A binder for this site on a PAS domain S-box-containing protein from Paenibacillus had to cover nonpolar side chains on short helices while accommodating the charged residues and backbone groups around them. Burying the former is generally favorable, whereas burying the latter without a partner costs energy.

Target sequence: MAVRRETIGQVGMNLVWKQEWRPQGENIRASRTNGLPDSRLAAYMDYHPDAIVLLNREGIMLRVNRTFETMFGYTRAEVENKLAYECPVIPPSELPGVAERHARALNGEVVAGVETVRIAKDGRRIDVVVTVRPLVRGDDGVDIWISEFRDVTWQRH

Starting binder, a 79-residue minibinder: SEQMRRHREKARRIKRDPNAEILFAIELYYPETDTYYLIVKYRLYTDSGSRIKVAFYEIHSKEDFEEIVRIALGDGDDD

This is the structural model for those sequences.
């Protein structure tokens, strides 16, 4: 039986976040304690110049870094544990590419250097270069992947 | 419409494929444009393994959206 996530909400000024999760609970392995110490990973991510998002198999944003917050204008509290496809930073025209890159990451691929567009909370268009890569593997393939965003708006003039 | 015909053909092809396993689906609605999106991720088995694929549908009426969801994700596969 396929896992189905139904999301009913609105986009734009008044986005309502709705999530329905019906998995077998396979994403709980992301909280393993014997990997890289959480405090060092968090510090490394927060000083990284690119925006970083960690995602599970369904596309739930498990963690974002400080650069994500400053680049896009959304706080961690607003976006963590939400479905990335519902996040207003992704204009609808970019959804097919986002979904395809996430599928490729789930297949174990690194998809680097993709030029695309995101929308900040204040409505600014941000030209980004996206890299998507696997991070953690579980029993049934990739459990966690990472999306990295480099702001290239300056370079797109 | 031609787009809806292509959507139905794709949804039926994937649903009927004995080597395709639907993993999960995401349904989105954008009220400002009255547009529905269905994103279906599925595993396609081959002789050498499998790959995860995505099917993306952009749909402009509730009735058409409900039809595609029924075809792509419904319990019945009577077609």
């Amino acid at each position: 039986m396929a896992v189905r996530r139904e999301t009913i909400g609105q986009v734009g000024m008044n986005l309502v976040w709705k999530q329905e999760w019906r998995p077998q609970g396979e994403n709980i392995r992301a909280s393993r304690t014997n990997g890289l110490p959480d405090s060092r990973l968090a510090a490394y991510m927060d000083y990284h110049p690119d925006a970083i998002v960690l995602l599970n198999r369904e596309g739930i944003m498990l963690r974002v870094n400080r650069t994500f917050e400053t680049m896009f204008g959304y706080t961690r509290a607003e976006v963590e544990n939400k479905l990335a496809y519902e996040c207003p930073v992704i204009p609808p025209s970019e959804l097919p590419g986002v979904a395809e890159r996430h599928a490729r990451a789930l297949n174990g691929e690194v998809v680097a250097g993709v030029e695309t567009v995101r929308i900040a909370k204040d409505g600014r268009r941000i030209d980004v270069v996206v890299t998507v890569r696997p991070l953690v593997r579980g029993d049934d393939g990739v459990d966690i992947w990472i999306s990295e965003f480099r702001d290239v708006t300056w370079q797109r003039h | 419409s031609e787009q809806m015909r292509r959507h139905r053909e794709k949804a039926r092809r994937i649903k009927r494929d004995p080597n395709a396993e639907i993993l999960f689906a995401i349904e989105l609605y954008y009220p400002e444009t009255d547009t529905y999106y269905l994103i279906v991720k599925y595993r396609l088995y081959t002789d050498s393994g499998s790959r995860i694929k995505v099917a993306f549908y952009e749909i402009h009426s509730k009735e058409d959206f409900e039809e595609i969801v029924r075809i792509a994700l419904g319990d019945g596969d009577d077609d």

All structures were computed, and so was every gain or loss in binding; none was checked by experiment. Each mutant was built on, and compared with, the current lead, initially the starting binder.

## Mutant 1: I26P

I26P made the modelled interaction stronger and became the current lead. In this binder loop, proline lay against the target's Leu83 and Tyr85 just as isoleucine had. The binder shifted, and its Glu27 reached target Arg5. Proline restricts the backbone and may have steadied the loop, but the contacts alone did not settle the cause.

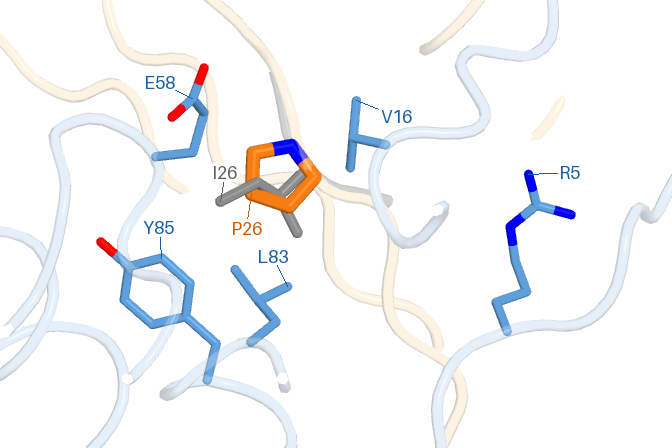
I26P near target Leu83 and Tyr85, with the old side chain gray, the new one orange and target residues blue. Throughout, dashed lines are the polar contacts of just the one model drawn; the text follows the consensus of the predictions, so the two can differ.

## Mutant 2: I52T

With I52T, the modelled interaction became much weaker. Ile52, on the binder's fourth strand, had touched target Ala103 and Leu106 and made a backbone hydrogen bond to Asn107. Threonine kept the bond and Ala103 but lost Leu106, and binder Glu27 left target Arg5. A smaller, polar side chain probably covered this nonpolar patch poorly.

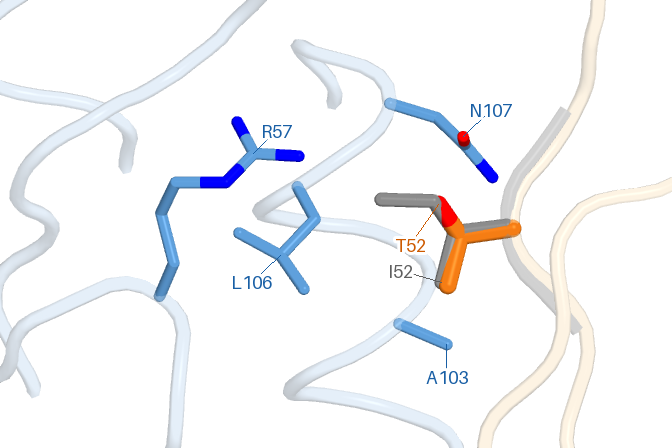
I52T beside target Ala103, Leu106 and Asn107.

## Mutant 3: F24N/P26Y

F24N/P26Y left the modelled interaction about the same and was not adopted. On the binder's first strand, Asn24 only grazed target Glu58, where phenylalanine had rested. Tyr26 kept the target's Leu83 and Tyr85 and hydrogen-bonded to the Glu58 backbone. Binder Lys41 traded its bond to target Tyr85 for the Arg57 backbone, and binder Tyr30 lost target Leu95. Gains and losses may have cancelled.

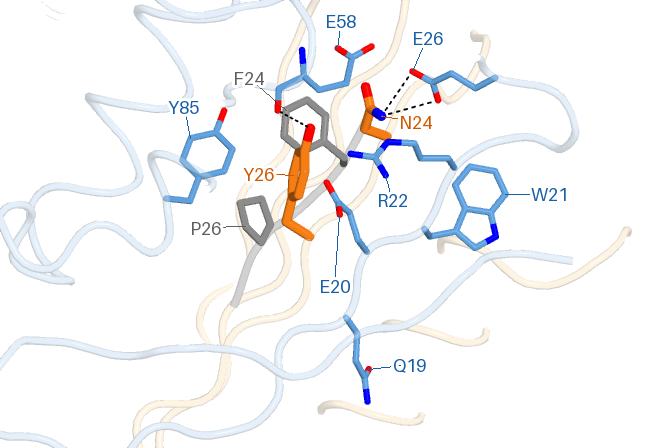
F24N/P26Y with target residues including Glu58 and Tyr85.

## Mutant 4: I52L

I52L weakened the modelled interaction sharply. Leucine retained target Leu106 and the backbone bond to Asn107, but lost Ala103 as the binder moved. Since the two isomers are similarly hydrophobic, shape seemed to matter: isoleucine branches closer to the backbone, which also suits a strand.

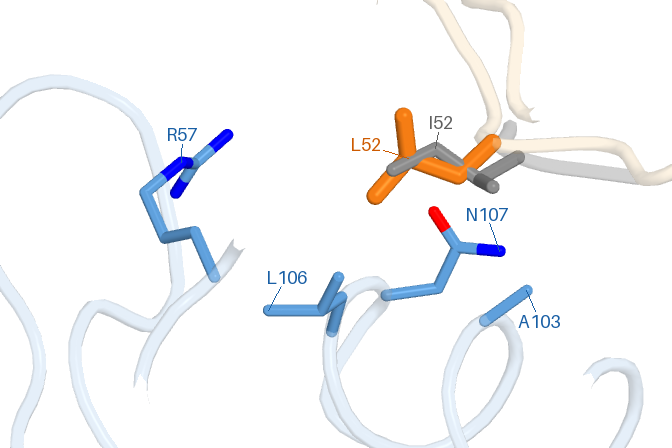
I52L facing target Ala103, Leu106 and Asn107.

## Mutant 5: K41N/F56V

After K41N/F56V, the modelled interaction was essentially unchanged, and the lead stayed. Lys41, on the binder's third strand, had leaned on and hydrogen-bonded to target Tyr85; asparagine merely brushed His102. On the fourth strand, Val56 kept target Pro96 but lost Leu95. The binder resettled, bringing its Phe24 to target Trp17 and its Val54 to target Ala103, which perhaps compensated.

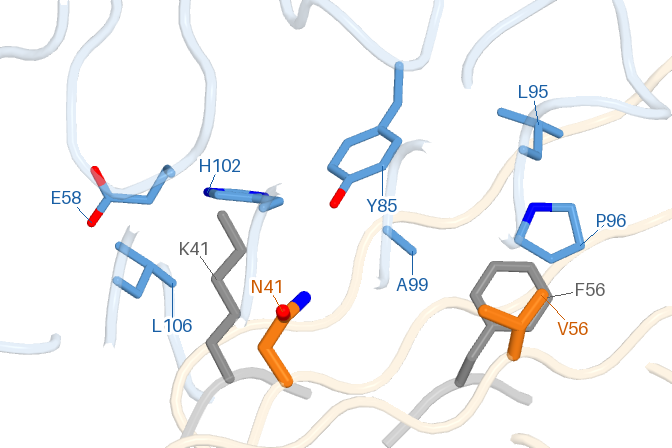
K41N/F56V with target Tyr85, Leu95, Pro96 and His102.

## Mutant 6: F24M/L28R

The modelled interaction was far weaker for F24M/L28R. Binder Met24 preserved the contact with target Glu58. On the second strand, Leu28 had lain against the target's Tyr85, Glu86 and Leu95; arginine kept the latter two and exchanged packing on Tyr85 for hydrogen bonds to the Tyr85 and Cys87 backbones. Burying a charge may have cost more than those bonds repaid, though neither replacement was tried alone.

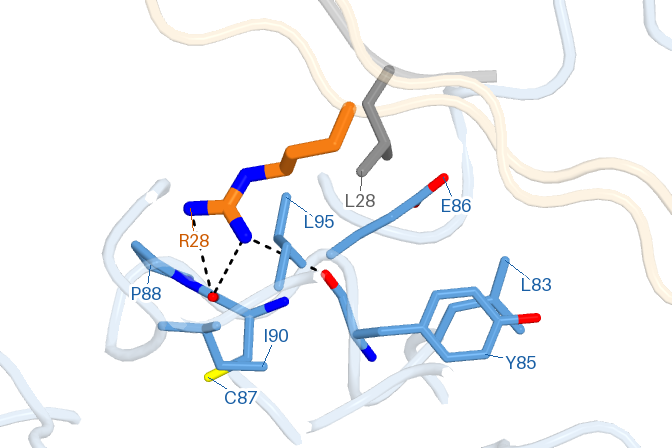
L28R among target Tyr85, Glu86, Cys87 and Leu95.

## Mutant 7: F24P

F24P gave a weaker modelled interaction. Phenylalanine had touched target Glu58, whereas proline found no lasting partner. In the shifted complex, binder Lys41 gained target His102 and binder Glu27 lost target Arg5. Proline lacks a backbone NH and may also have disturbed the first strand.

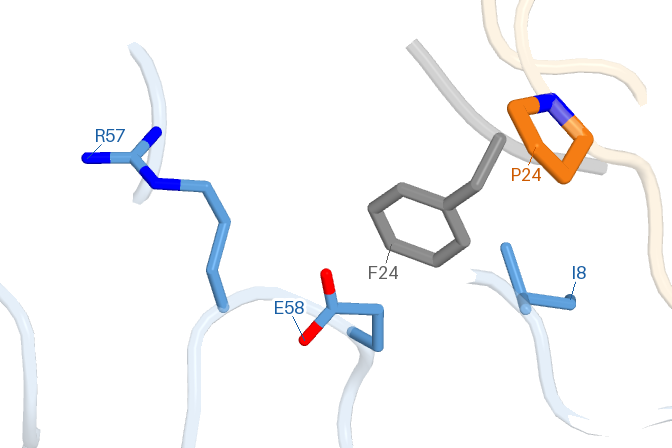
F24P near target Arg57 and Glu58.

## Mutant 8: F56I

The modelled interaction weakened with F56I. The binder's aromatic ring had spanned target Leu95 and Pro96, but isoleucine reached only Pro96. Valine had lost the same contact without an overall penalty, although that mutant also carried K41N and gained contacts elsewhere.

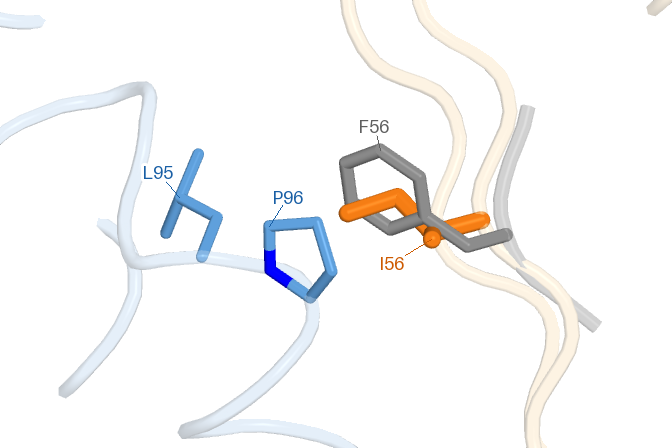
F56I opposite target Leu95 and Pro96.

## Mutant 9: F56L

F56L produced a much weaker modelled interaction. Leucine still touched both target Leu95 and Pro96, so the contacts at this position did not explain the drop. The accompanying movement may have mattered: binder Val54 gained target Ala103, but binder Pro26 and Glu27 came away from target Tyr85 and Arg5, respectively.

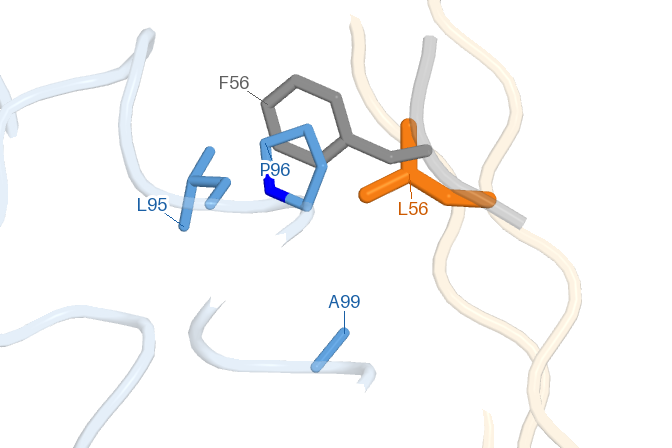
F56L with target Leu95, Pro96 and Ala99.

## Mutant 10: Y30R/E66D

Y30R/E66D strengthened the modelled interaction, and both replacements entered the current lead. Tyr30, on the binder's second strand, had contacted target Met1, Ala2, Pro92 and Leu95. Arginine kept only Pro92 but hydrogen-bonded to the backbones of Tyr85 and Ile90; its guanidinium group is well suited to backbone carbonyls. In the binder's second helix, Glu66 had skimmed target Met13, and aspartate made no consistent contact. Binder Glu32 also gained target Pro92, and binder Val54 gained target Ala103. Arg30 seemed the likelier contributor, but was not tested separately.

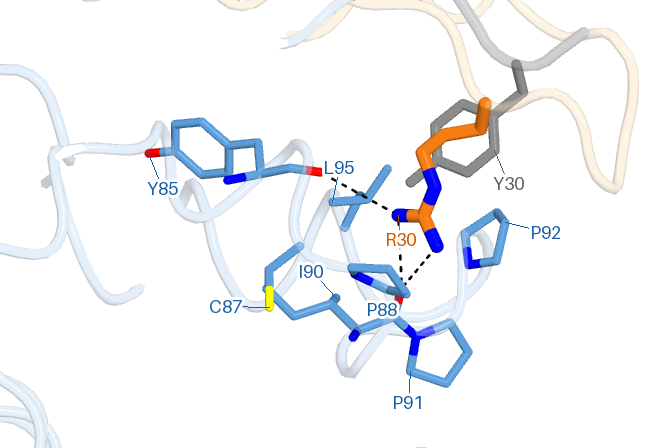
Y30R beside target Tyr85, Ile90, Pro92 and Leu95.

## Mutant 11: E32K

With E32K, the modelled interaction got weaker. Glutamate in this binder loop had rested on target Pro92, while lysine made no stable contact. Binder Arg30 also lost Pro92, although binder Leu28 gained target Leu95. A second positive charge near Arg30 may have unsettled this edge of the interface.

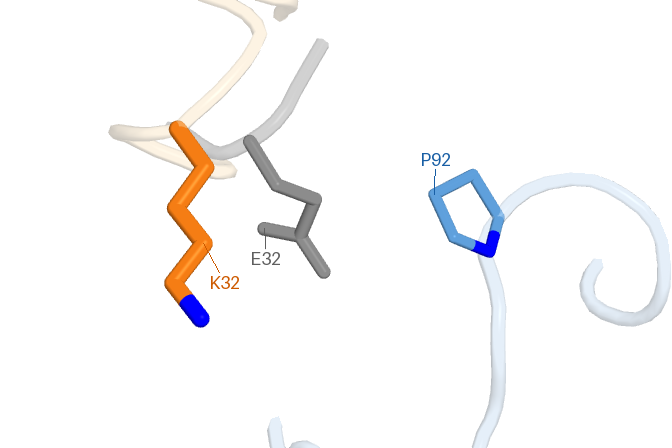
E32K near target Pro92.

## Mutant 12: I52Y

I52Y left the modelled interaction far weaker. Tyrosine preserved isoleucine's contact with target Leu106 and its backbone bond to Asn107, adding packing on Asn107 and a hydrogen bond to Arg57. However, the binder shifted and its Lys41 lost the bond to target Tyr85. The bulky ring probably could not fit without displacing the binder.

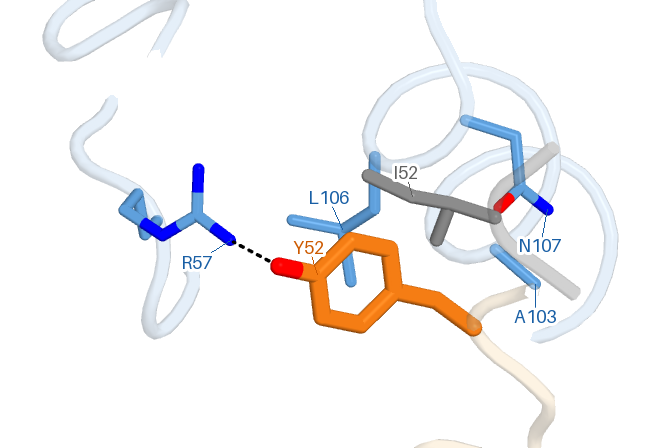
I52Y with target Arg57, Leu106 and Asn107.

## Mutant 13: E27I

E27I made no appreciable difference to the modelled interaction and was not kept. By this stage Glu27, on the binder's second strand, only skirted target Leu15 and Glu86, and isoleucine only skirted Glu86. So peripheral a position apparently had little to gain or lose.

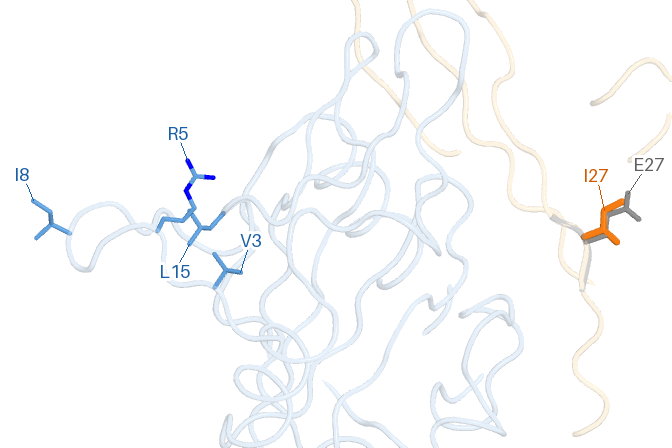
E27I with nearby target residues including Arg5 and Leu15.

## Mutant 14: E32G/Y37N

For E32G/Y37N, the modelled interaction was much weaker. Binder Glu32 had covered target Pro92, and Tyr37, on the third strand, had covered target Leu95. The mutant could not be placed reliably on the target, so its contacts were unknown. Shrinking both side chains plausibly removed support from this patch, but their effects could not be separated.

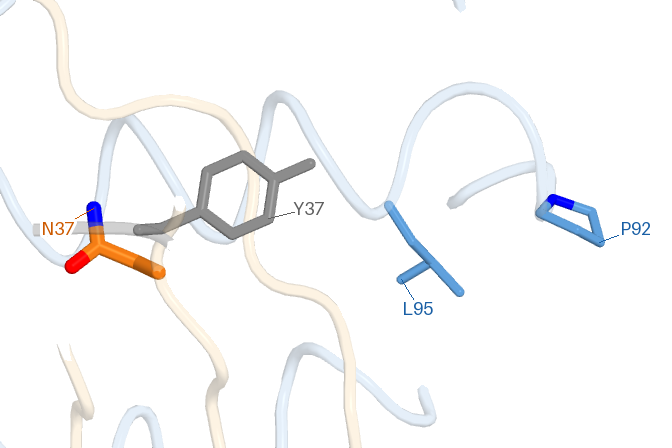
Y37N near target Pro92 and Leu95.

## Mutant 15: P26F/R51Q

P26F/R51Q greatly weakened the modelled interaction. Binder Phe26 kept proline's partners, target Leu83 and Tyr85, and added Trp17. On the fourth strand, Arg51 had lain against target Asn107 and formed a salt bridge with Glu109; neutral glutamine lost the bridge and hardly reached Asn107. The missing charge pair was a plausible cause, although the loop replacement could have contributed.

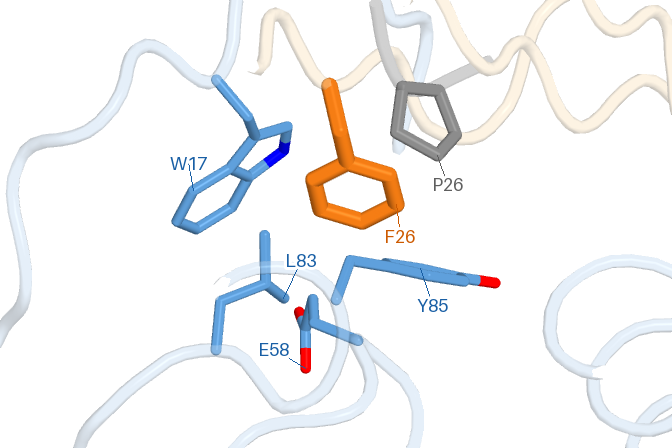
P26F among target Trp17, Leu83 and Tyr85.

## Mutant 16: E27D/I52Y

The modelled interaction became far weaker with E27D/I52Y. Binder Asp27 was marginal, as glutamate had been, and Tyr52 again added target Arg57 and Asn107 to its side-chain partners. Binder Val54 lost target Glu100. Binder Arg43 moved away from the like-charged target Arg57, but any relief was insufficient. I52Y alone had fared similarly, making it the likely cause.

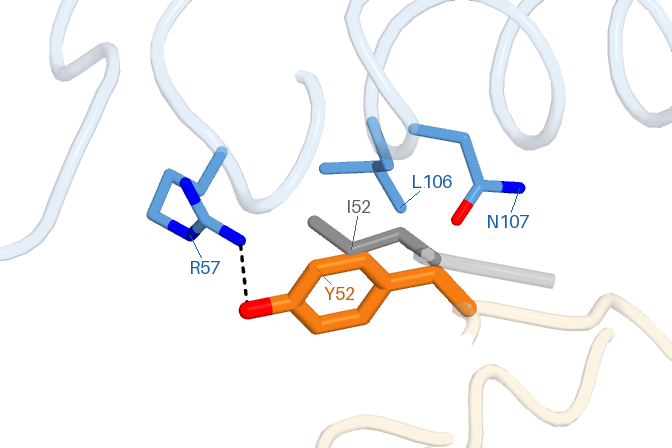
I52Y alongside target Arg57, Leu106 and Asn107.

## Mutant 17: Y37E

Y37E made the modelled interaction much weaker. Tyrosine had covered target Leu95, whereas glutamate scarcely met Leu95 or Pro92. Binder Ile39 gained Leu95, but binder Arg30 lost its bond to the target's Ile90 backbone and binder Glu32 left Pro92. A carboxylate probably suited this nonpolar surface poorly, with consequences for its neighbors.

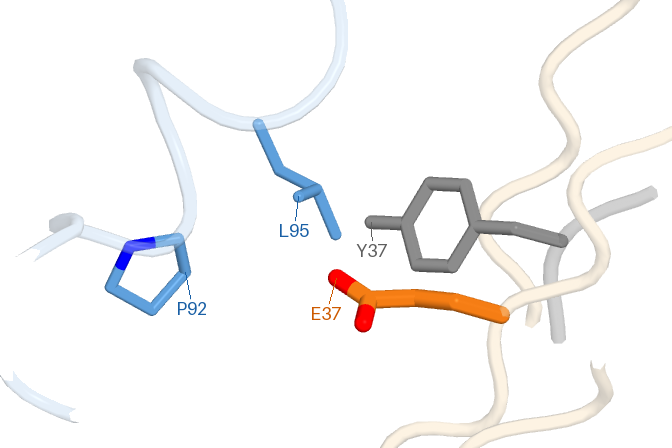
Y37E facing target Pro92 and Leu95.

## Mutant 18: R30M/F56L

R30M/F56L resulted in a far weaker modelled interaction. Binder Met30 touched target Met1 and Pro92 but could not reproduce arginine's hydrogen bonds, and binder Leu56 kept target Pro96 without Leu95. Binder Leu28 picked up Leu95, while binder Glu32 and Val54 lost target Pro92 and Ala103, respectively. F56L had already been costly alone, so the share due to R30M was unclear.

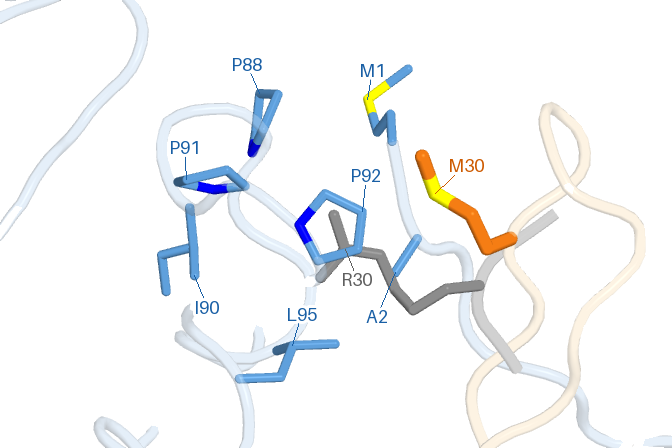
R30M with target Met1, Ile90 and Pro92.

## Mutant 19: K41F

With K41F, the modelled interaction grew stronger, and this mutant became the current lead. Binder Lys41 had touched and hydrogen-bonded to target Tyr85. Phenylalanine gave up the bond but kept the packing, and also reached the target's Ala99, His102, Ala103 and Leu106. The ring appeared to fill a largely nonpolar hollow between Tyr85 and the neighboring helix, outweighing the lost bond.

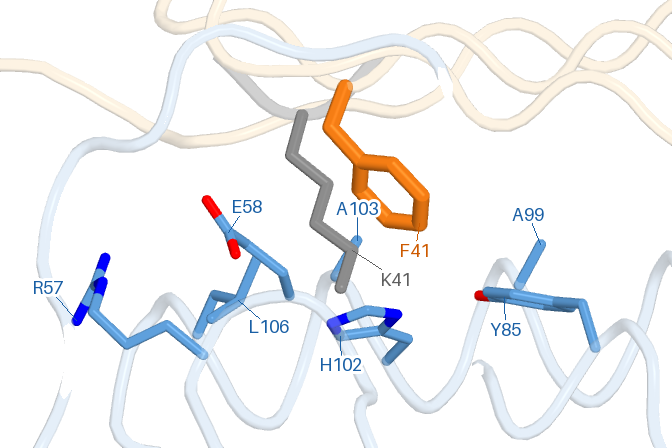
K41F among target Tyr85, Ala99, His102, Ala103 and Leu106.

## The resulting design

The best design carried I26P/Y30R/K41F/E66D. Its modelled interaction was much stronger than that of the starting binder, and its interface was predicted with confidence.

Final sequence: SEQMRRHREKARRIKRDPNAEILFAPELYRPETDTYYLIVFYRLYTDSGSRIKVAFYEIHSKEDFDEIVRIALGDGDDD

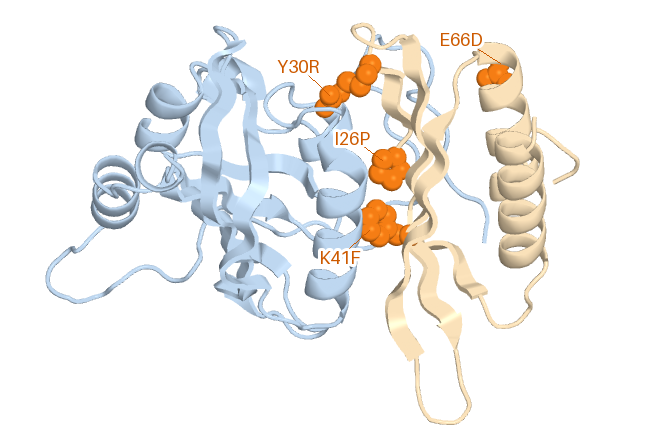
The final complex, with the target pale blue, the binder pale orange and side chains that differ from the start as orange spheres.

## What the target wants

The predictions favored a nonpolar binder sheet covering target Tyr85 and the helical surface from Pro92 to Leu106. Binder Phe41 sat centrally, with Pro26, Leu28 and Ile39 around target Tyr85, Val54 on target Ala99 and Ala103, and Phe24 on target Glu58, His102 and Leu106. Aromatic rings were preferred at binder positions 37 and 56, over target Leu95 and Pro96. Binder position 52, against target Leu106, favored isoleucine over every alternative tried.

Around this core, the best-predicted design used binder Arg30 to bond to the target backbone, Glu32 to rest on target Pro92, and Arg51 to pair with target Glu109, although the two arginines were never varied alone. Binder position 27 appeared tolerant.

The predictions argued against proline at binder position 24, lysine at 32, a negative charge at 37, and leucine or isoleucine at 56. They also disfavored accepting a poorer fit for extra hydrogen bonds, as tyrosine at 52 appeared to do.